Mutations in a minibinder against a Micromonosporaceae patatin

A tryptophan at the start of a helix is the landmark of this site on patatin from Micromonosporaceae. The starting design, a helical minibinder of 94 residues, gathered several side chains around its indole ring. All structures and outcomes here are computational predictions, and none was measured experimentally.

Target sequence: METALVLGAGGITGIAWHLGLITGLREAGVDLTDAGLVVGTSAGSVTGTLITAGVDPVDAQRLEARLGASDPPIRPDWARGAQAYALLNDEERDPAAIRAAVGALAVSANVIAEEPYVESLARRLPVQQWPERRLLITAVDAGSGEPVVWDRSSGVSLRRAVAASCAVPCIFPAVTIDGRPYMDGGVRSGTNADLAAEARRVVVLAPLAPVRMRGAPAAEIDGLRQRSKVALVAPDDLALAALGPNPFDATRWEPAIEAAIAQGHRVAPEVAAVWLG

Starting binder: HKENSFMALYFFYYFTDEHMNPDQDVSTVIEVLEIFVDVLRKLSEKGRLTKEEVEEFANILVEVAEKRKSLTDDPEKKKKLQELLDKLAEIKKQ

This is the structural model for those sequences.
Amino acid sequence: METALVLGAGGITGIAWHLGLITGLREAGVDLTDAGLVVGTSAGSVTGTLITAGVDPVDAQRLEARLGASDPPIRPDWARGAQAYALLNDEERDPAAIRAAVGALAVSANVIAEEPYVESLARRLPVQQWPERRLLITAVDAGSGEPVVWDRSSGVSLRRAVAASCAVPCIFPAVTIDGRPYMDGGVRSGTNADLAAEARRVVVLAPLAPVRMRGAPAAEIDGLRQRSKVALVAPDDLALAALGPNPFDATRWEPAIEAAIAQGHRVAPEVAAVWLG
Amino acid sequence: HKENSFMALYFFYYFTDEHMNPDQDVSTVIEVLEIFVDVLRKLSEKGRLTKEEVEEFANILVEVAEKRKSLTDDPEKKKKLQELLDKLAEIKKQ
């Protein structure tokens, strides 16, 4: 495996940032759309489906903007969501136990109904069958807390895999697949970049990893760099300002894309050193 | 040290932005803030965050608490929000 593109979690503004960054990089001579492997978590599963289905990122920008207007309102369970936040910051408990506890909150949460949610995500997809290209979509079993990875051979429909990957606990409903509830792959990792370990060249686009705080998943990146060339790209200060703090604020779509295109031009030399060098 | 779960940062930024919204019930805002402040205090006491990270998270929570305190006329809610502001000030001194 020569190249992998890892697309991290980030909501609506994360999708905008992915598409804008990929566009700006391509304008500067770095085409991430030809990746041999794509790993998608949450927002990254939507972008990953678009890329592997062969949708031009500029066309994808228009498609996703048009479809967002028909989405049902987000109705979080704030109390359960705050409890999930506290669990995810608990460093004393076993990580699998924490994920299972978050899963219990997700299953019990008072949020929108599952089937309307799955339908809303399906509308964002240009295809309803898995692309022929290698796409991995991440999620977490909300009952057991165990991470899962789906691809075209998994026997899981594309629409439900994407919906499960995007199912942020207590914000969106857990998604039932073969009788088991699944939640957002970000519960395990915001990027799941370790899944790209077989690729020699890895680019990670991490919309929710503010660079100055810690950057994206340092342990996953350090592990990959033992065997691979890796570029980690997170929104810079100008892009962060354009995206704003709320990953679900659709009013940020156009400014996020514009800032991400500009960032793509600025980071192209560093990304090219990994992707093309 | 663990990278604070990506999902936790997601919750933090989304919830704090939405709880600036005056349409959110102030009792719910206080409940969420109580949890967030307690988590910040524990992470700070355990040395899990840099001083810069503590200040950044605390300043965001201060902004929410101050905004909501200015919007409520209920003396008991104002008192609870002020108590949270006092806790945040103490966390920032550590």
């Amino acid at each position: 495996m020569e190249t992998a593109l890892v697309l991290g979690a980030g909501g609506i503004t994360g999708i905008a940032w992915h598409l804008g960054l990929i566009t700006g990089l391509r304008e500067a001579g770095v085409d991430l759309t030809d990746a041999g492997l794509v790993v998608g978590t949450s927002a990254g599963s939507v972008t990953g489906t678009l890329i592997t289905a062969g949708v031009d990122p500029v066309d994808a920008q228009r498609l996703e903007a048009r479809l967002g207007a028909s989405d049902p309102p987000i109705r979080p369970d704030w109390a359960r969501g705050a409890q999930a936040y506290a669990l995810l910051n608990d460093e004393e408990r076993d990580p699998a136990a924490i994920r299972a506890a978050v899963g219990a909150l997700a299953v019990s949460a008072n949020v929108i109904a599952e089937e309307p949610y799955v339908e809303s995500l399906a509308r964002r997809l240009p295809v309803q069958q898995w692309p022929e290209r290698r796409l991995l979509i991440t999620a977490v079993d909300a009952g057991s807390g165990e991470p899962v990875v789906w691809d075209r051979s998994s026997g899981v429909s594309l629409r439900r895999a994407v919906a499960a990957s995007c199912a942020v606990p207590c914000i969106f409903p857990a998604v039932t697949i073969d009788g088991r509830p699944y939640m957002d792959g970000g519960v395990r990792s915001g990027t799941n970049a370790d899944l790209a370990a077989e690729a020699r060249r890895v680019v990670v686009l991490a919309p929710l990893a503010p660079v100055r705080m810690r950057g994206a998943p340092a342990a996953e990146i350090d592990g990959l760099r033992q065997r691979s060339k890796v570029a980690l790209v997170a929104p810079d200060d100008l892009a962060l300002a354009a995206l704003g703090p709320n990953p679900f604020d659709a009013t940020r779509w156009e400014p996020a894309i514009e800032a991400a295109i500009a960032q793509g031009h600025r980071v192209a030399p560093e990304v090219a050193a990994v992707w093309l060098g | 040290h663990k990278e604070n779960s990506f999902m936790a940062l997601y919750f933090f930024y989304y919830f704090t932005d939405e709880h600036m919204n005056p349409d959110q019930d102030v009792s719910t805002v206080i409940e969420v803030l109580e949890i967030f402040v307690d988590v910040l205090r524990k992470l700070s006491e355990k040395g899990r965050l840099t001083k810069e990270e503590v200040e950044e998270f605390a300043n965001i929570l201060v902004e929410v608490a101050e905004k909501r305190k200015s919007l409520t006329d209920d003396p008991e809610k104002k008192k609870k929000l002020q108590e949270l502001l006092d806790k945040l000030a103490e966390i920032k001194k550590q």

Binder helix 1 ran from the target's L208 past V168, P169 and I171 to that tryptophan, W78, and the loop spanning P245 to F248. Helix 2 lay along the target helix bearing W78, A82 and Y85, while helix 3 met the target's M213 and R214. Each candidate was made from the current lead, the best design up to that point, and compared with it.

1. F15Y added a hydroxyl to a helix 1 phenylalanine that rested against the target's W78. The candidate ranked far worse than the starting design. The tyrosine kept W78, touched G81 and I171, and hydrogen bonded to the backbone of D77. That bond may have been too little compensation for squeezing a polar group into a snug, mostly nonpolar space.

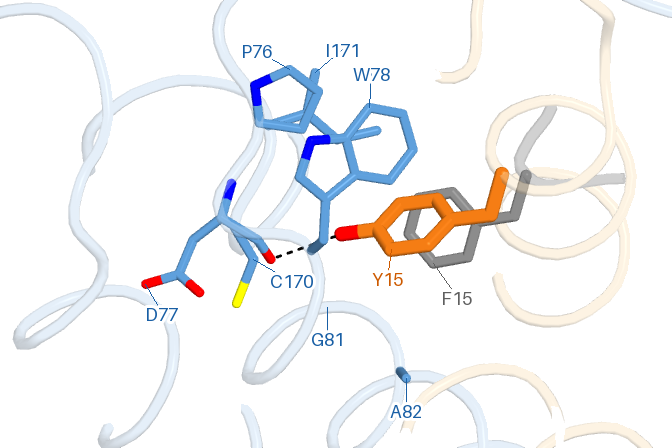
Binder mutation F15Y, with the old side chain in gray, the new one in orange, and target residues including D77, W78, G81 and I171 in blue. Only one of the repeated predictions is pictured each time, with dashes for its possible hydrogen bonds; only those that persist from model to model count as bonds in the text.

2. In helix 2, F36W enlarged a ring that contacted the target's A82 and Y85. The modelled interface deteriorated sharply. The tryptophan retained only Y85, and the binder's F12 lost its own contact with that residue. The indole was probably too bulky to let the neighbouring side chains settle as before.

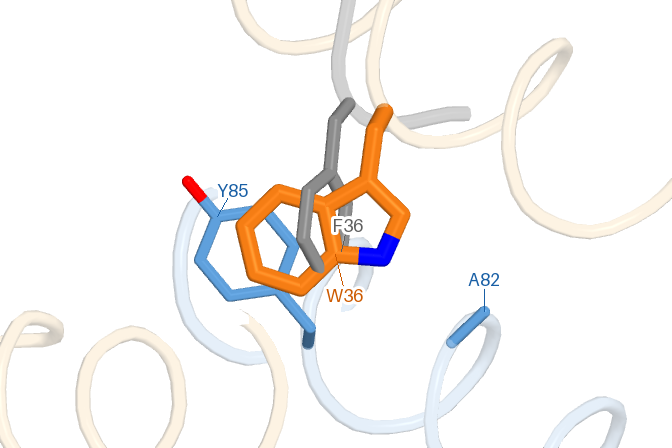
Binder mutation F36W beside target residues A82 and Y85.

3. F12V replaced a helix 1 ring lying against the target's Y85 with a short, branched side chain. This candidate was predicted to bind much more weakly. The binder shifted, leaving the valine against the target's P245 and drawing binder F6 away from target G190 and L208. The ring at position 12 apparently helped set the orientation of the whole helix.

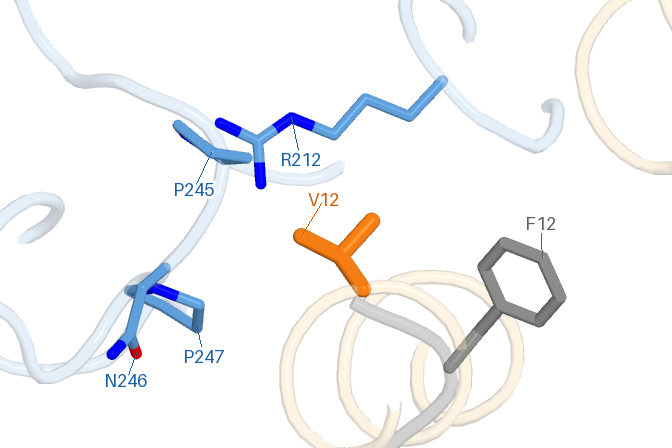
F12V near target residues R212, P245, N246 and P247, with the old binder superimposed on the new pose.

4. Near the start of helix 1, F6E put a carboxylate in place of a ring that touched the target's G190, L208 and A209. The mutation was expected to enhance affinity, and this candidate became the current lead. The glutamate lay against target L208 and A216. A negative charge may suit a region with the target's R212 and R214 in the vicinity, although binder E6 showed no salt bridge.

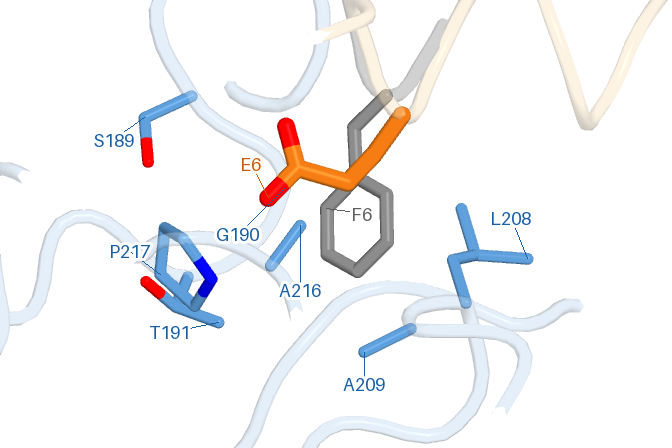
Binder mutation F6E among target residues including G190, L208, A209 and A216.

5. V32A trimmed a helix 2 side chain that spanned the target's W78 and A82. It ranked worse than the current lead. Alanine still reached W78 but lost A82, and the binder's Y14 slipped off target W78 and P247. Valine's extra methyl groups likely filled space between the two helices.

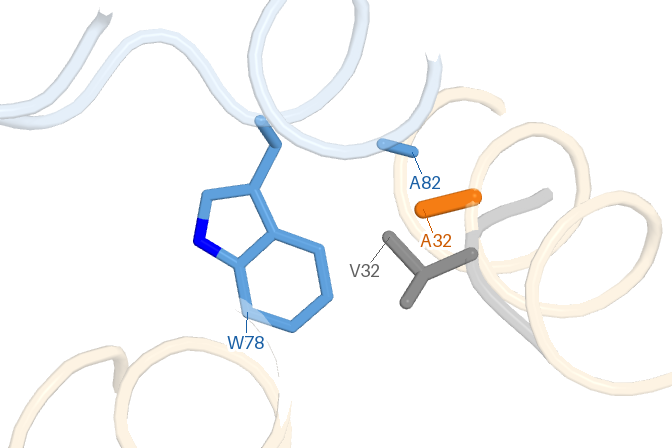
Binder mutation V32A with target residues W78 and A82.

6. K80Q removed a charge from helix 4, at a position with no persistent contact with the target. The change was predicted to be tolerated but brought no gain, so it was not kept. Glutamine also stayed clear of the target, which presumably explains the indifference.

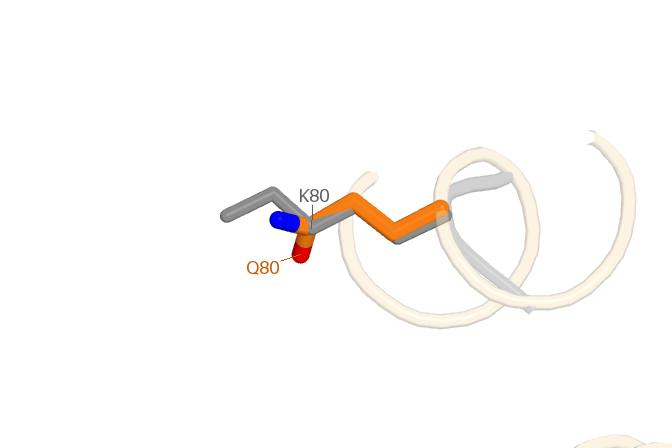
Binder mutation K80Q, with no target residue near enough to be shown.

7. R48S shortened a binder loop arginine that formed a salt bridge with the target's E91. The ranking was essentially unchanged, and the current lead kept its arginine. Serine hydrogen bonded to E91, and the binder's L43 also came into contact with it. These interactions may have made up for the missing charge pair.

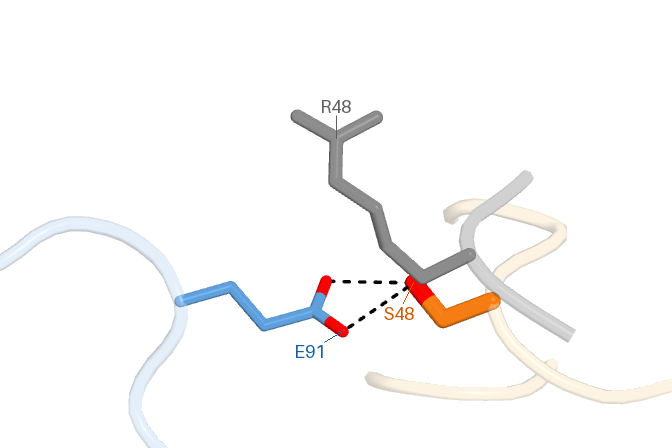
Binder mutation R48S next to target residue E91.

8. M7K introduced a charge into helix 1, where methionine nestled among the target's L88, D184, G186 and V187. It was predicted to be severely damaging. Lysine held only V187, the binder moved, and its Y10 lost the hydrogen bond to the backbone of target G11. No salt bridge to D184 appeared, so the cost of burying an ammonium group probably went unpaid.

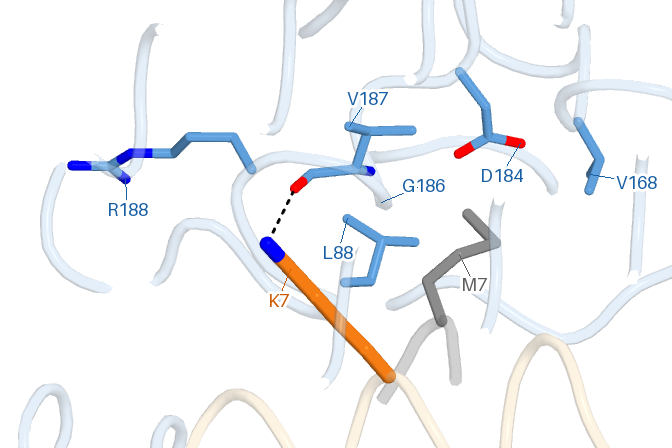
Binder mutation M7K amid target residues including L88, D184, G186 and V187.

9. Toward the end of helix 1, E18T altered a glutamate that leaned on the target's W78 and hydrogen bonded to N246. The modelled interface deteriorated. Threonine preserved the W78 contact but was likely too short to reach N246. A salt bridge between binder E56 and target R212 also disappeared.

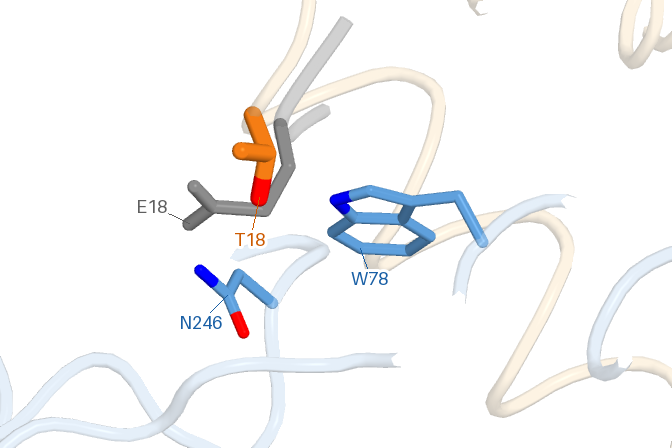
Binder mutation E18T with target residues W78 and N246.

10. I35L moved the branch point of a helix 2 side chain that sat against the target's A82. Weaker binding was predicted. Leucine kept A82 and added Q83, while the binder's M7 gained target V168, so the contacts do not explain this result.

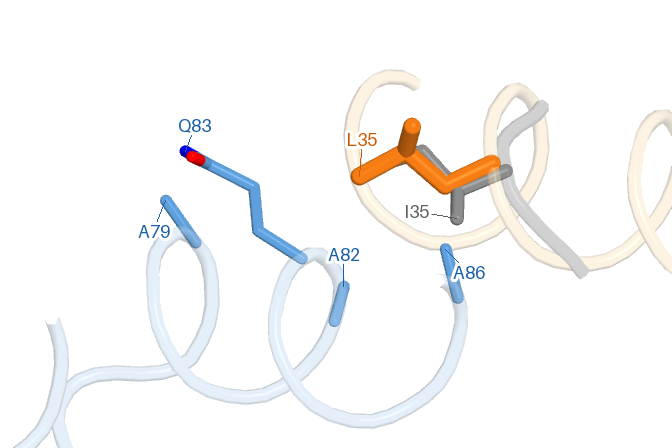
Binder mutation I35L alongside target residues A79, A82, Q83 and A86.

11. E6K reversed the charge at binder position 6, where glutamate touched the target's L208 and A216. The candidate ranked worse. Lysine turned toward target R214 and hydrogen bonded to its backbone, while binder Y14 and D17 lost target P247 and P245, respectively. A positive charge beside an arginine may be unfavorable, consistent with the electrostatic reading of F6E.

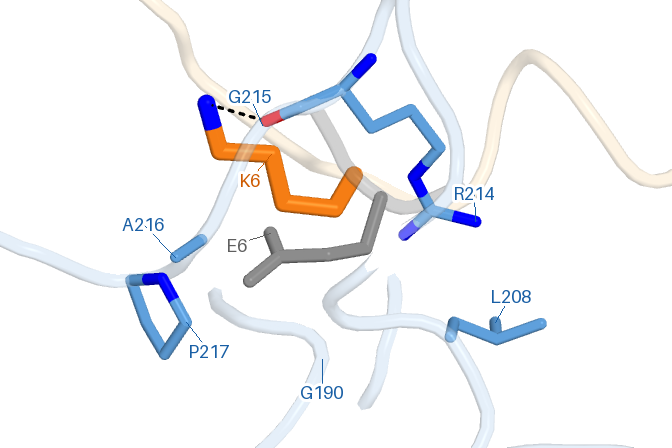
Binder mutation E6K near target residues including L208, R214 and A216.

12. In helix 3, E53N shortened and neutralized a glutamate that contacted the target's M213 in the current lead. This was expected to reduce affinity. Asparagine only grazed R212 and M213, and the binder's F11 lost target Y85 while gaining A82. Both reach and negative charge may matter beside this arginine-bearing stretch, but the mutation did not separate them.

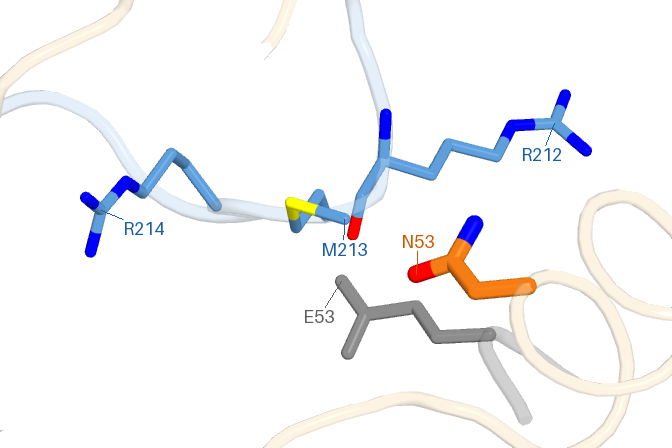
Binder mutation E53N facing target residues R212, M213 and R214.

13. L43P placed a proline late in helix 2, where leucine met the target's N89. The prediction was that this would be damaging. Proline made only glancing contact with target E91. Neighbouring binder residues formed new hydrogen bonds to E91, but binder K46 lost its salt bridge to target E92. Lacking a backbone amide hydrogen, proline probably distorted the end of the helix.

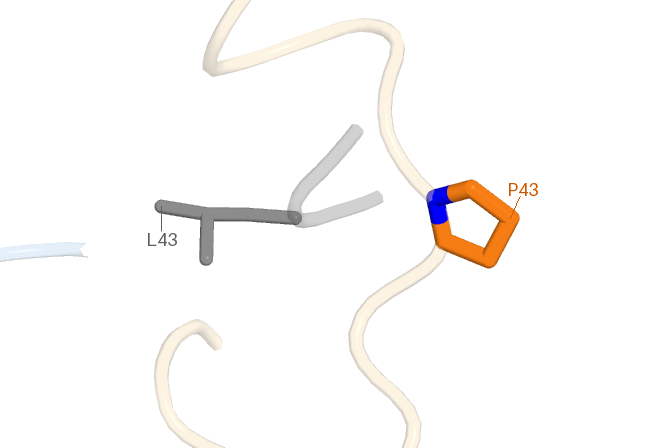
L43P with the old binder superimposed on the new pose and no target residue near enough to be shown.

14. F57L exchanged a helix 3 ring that touched the target's M213 for a smaller aliphatic group. The resulting design ranked worse. Leucine made no lasting contact with the target, and the salt bridge from binder E56 to target R212 was lost. The ring's reach to the methionine may have helped hold helix 3 against this edge of the site.

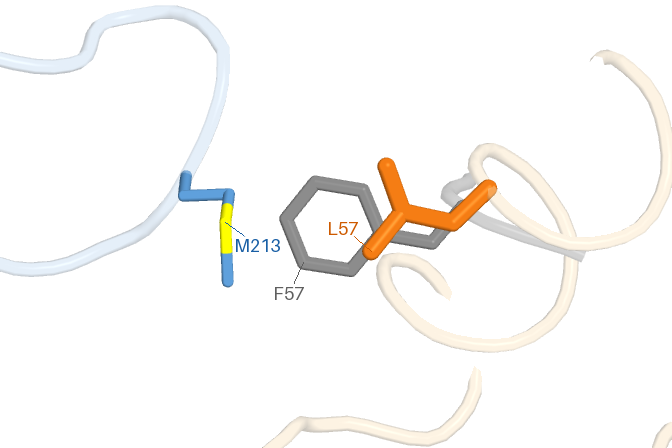
Binder mutation F57L beside target residue M213.

15. H19L replaced a polar ring at the end of helix 1, in contact with the target's W78, with a nonpolar side chain. The modelled interface improved, and the mutation was carried forward. Leucine also rested on W78, although binder Y14 lost its contact with that residue and binder Q24 its hydrogen bond to it. Leucine plausibly covers the indole at a lower desolvation cost than histidine.

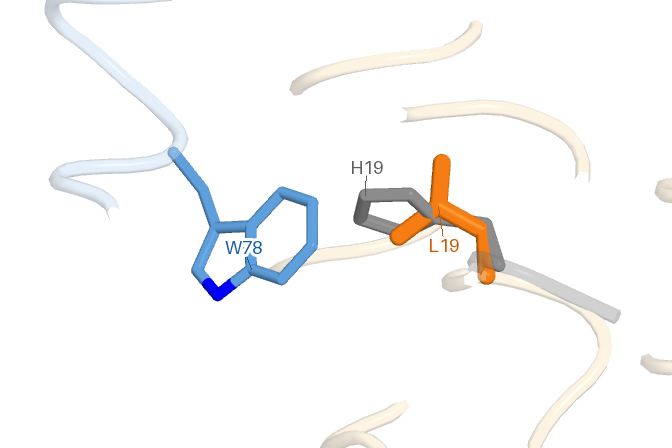
Binder mutation H19L against target residue W78.

The best design overall combined F6E and H19L. It ranked far better than the starting binder, and its interface was predicted with confidence.

Final binder: HKENSEMALYFFYYFTDELMNPDQDVSTVIEVLEIFVDVLRKLSEKGRLTKEEVEEFANILVEVAEKRKSLTDDPEKKKKLQELLDKLAEIKKQ

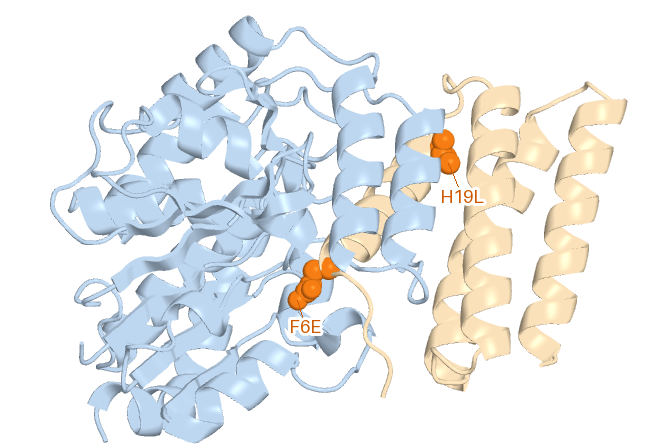
The whole final complex, with the target in pale blue, the binder in pale orange, and the side chains changed by F6E and H19L as orange spheres.

For this target, the predictions favor a binder with a closely fitted, largely aromatic face on helix 1. Binder M7, F12 and F15 were each much preferred to the one alternative tried, arguing for an uncharged side chain near target L88 and plain phenyl rings against Y85 and W78. Binder Y10, F11 and Y14 made extensive contacts, though they were never mutated. On helix 2, the models favor V32, I35, F36 and L43, nonpolar side chains whose size and shape appear to match the target helix from W78 to N89.

Around that core, they favor leucine at binder position 19 against target W78, glutamate at 18 to reach N246, phenylalanine at 57 against M213, and glutamates at 6 and 53 near the target's arginine-bearing stretch. Binder positions 48 and 80 tolerated neutral polar replacements. The predictions argue for avoiding lysine at 6 or 7, extra bulk at 15 or 36, smaller side chains at 12, 32 or 57, and proline at 43, even when they offer new hydrogen bonds.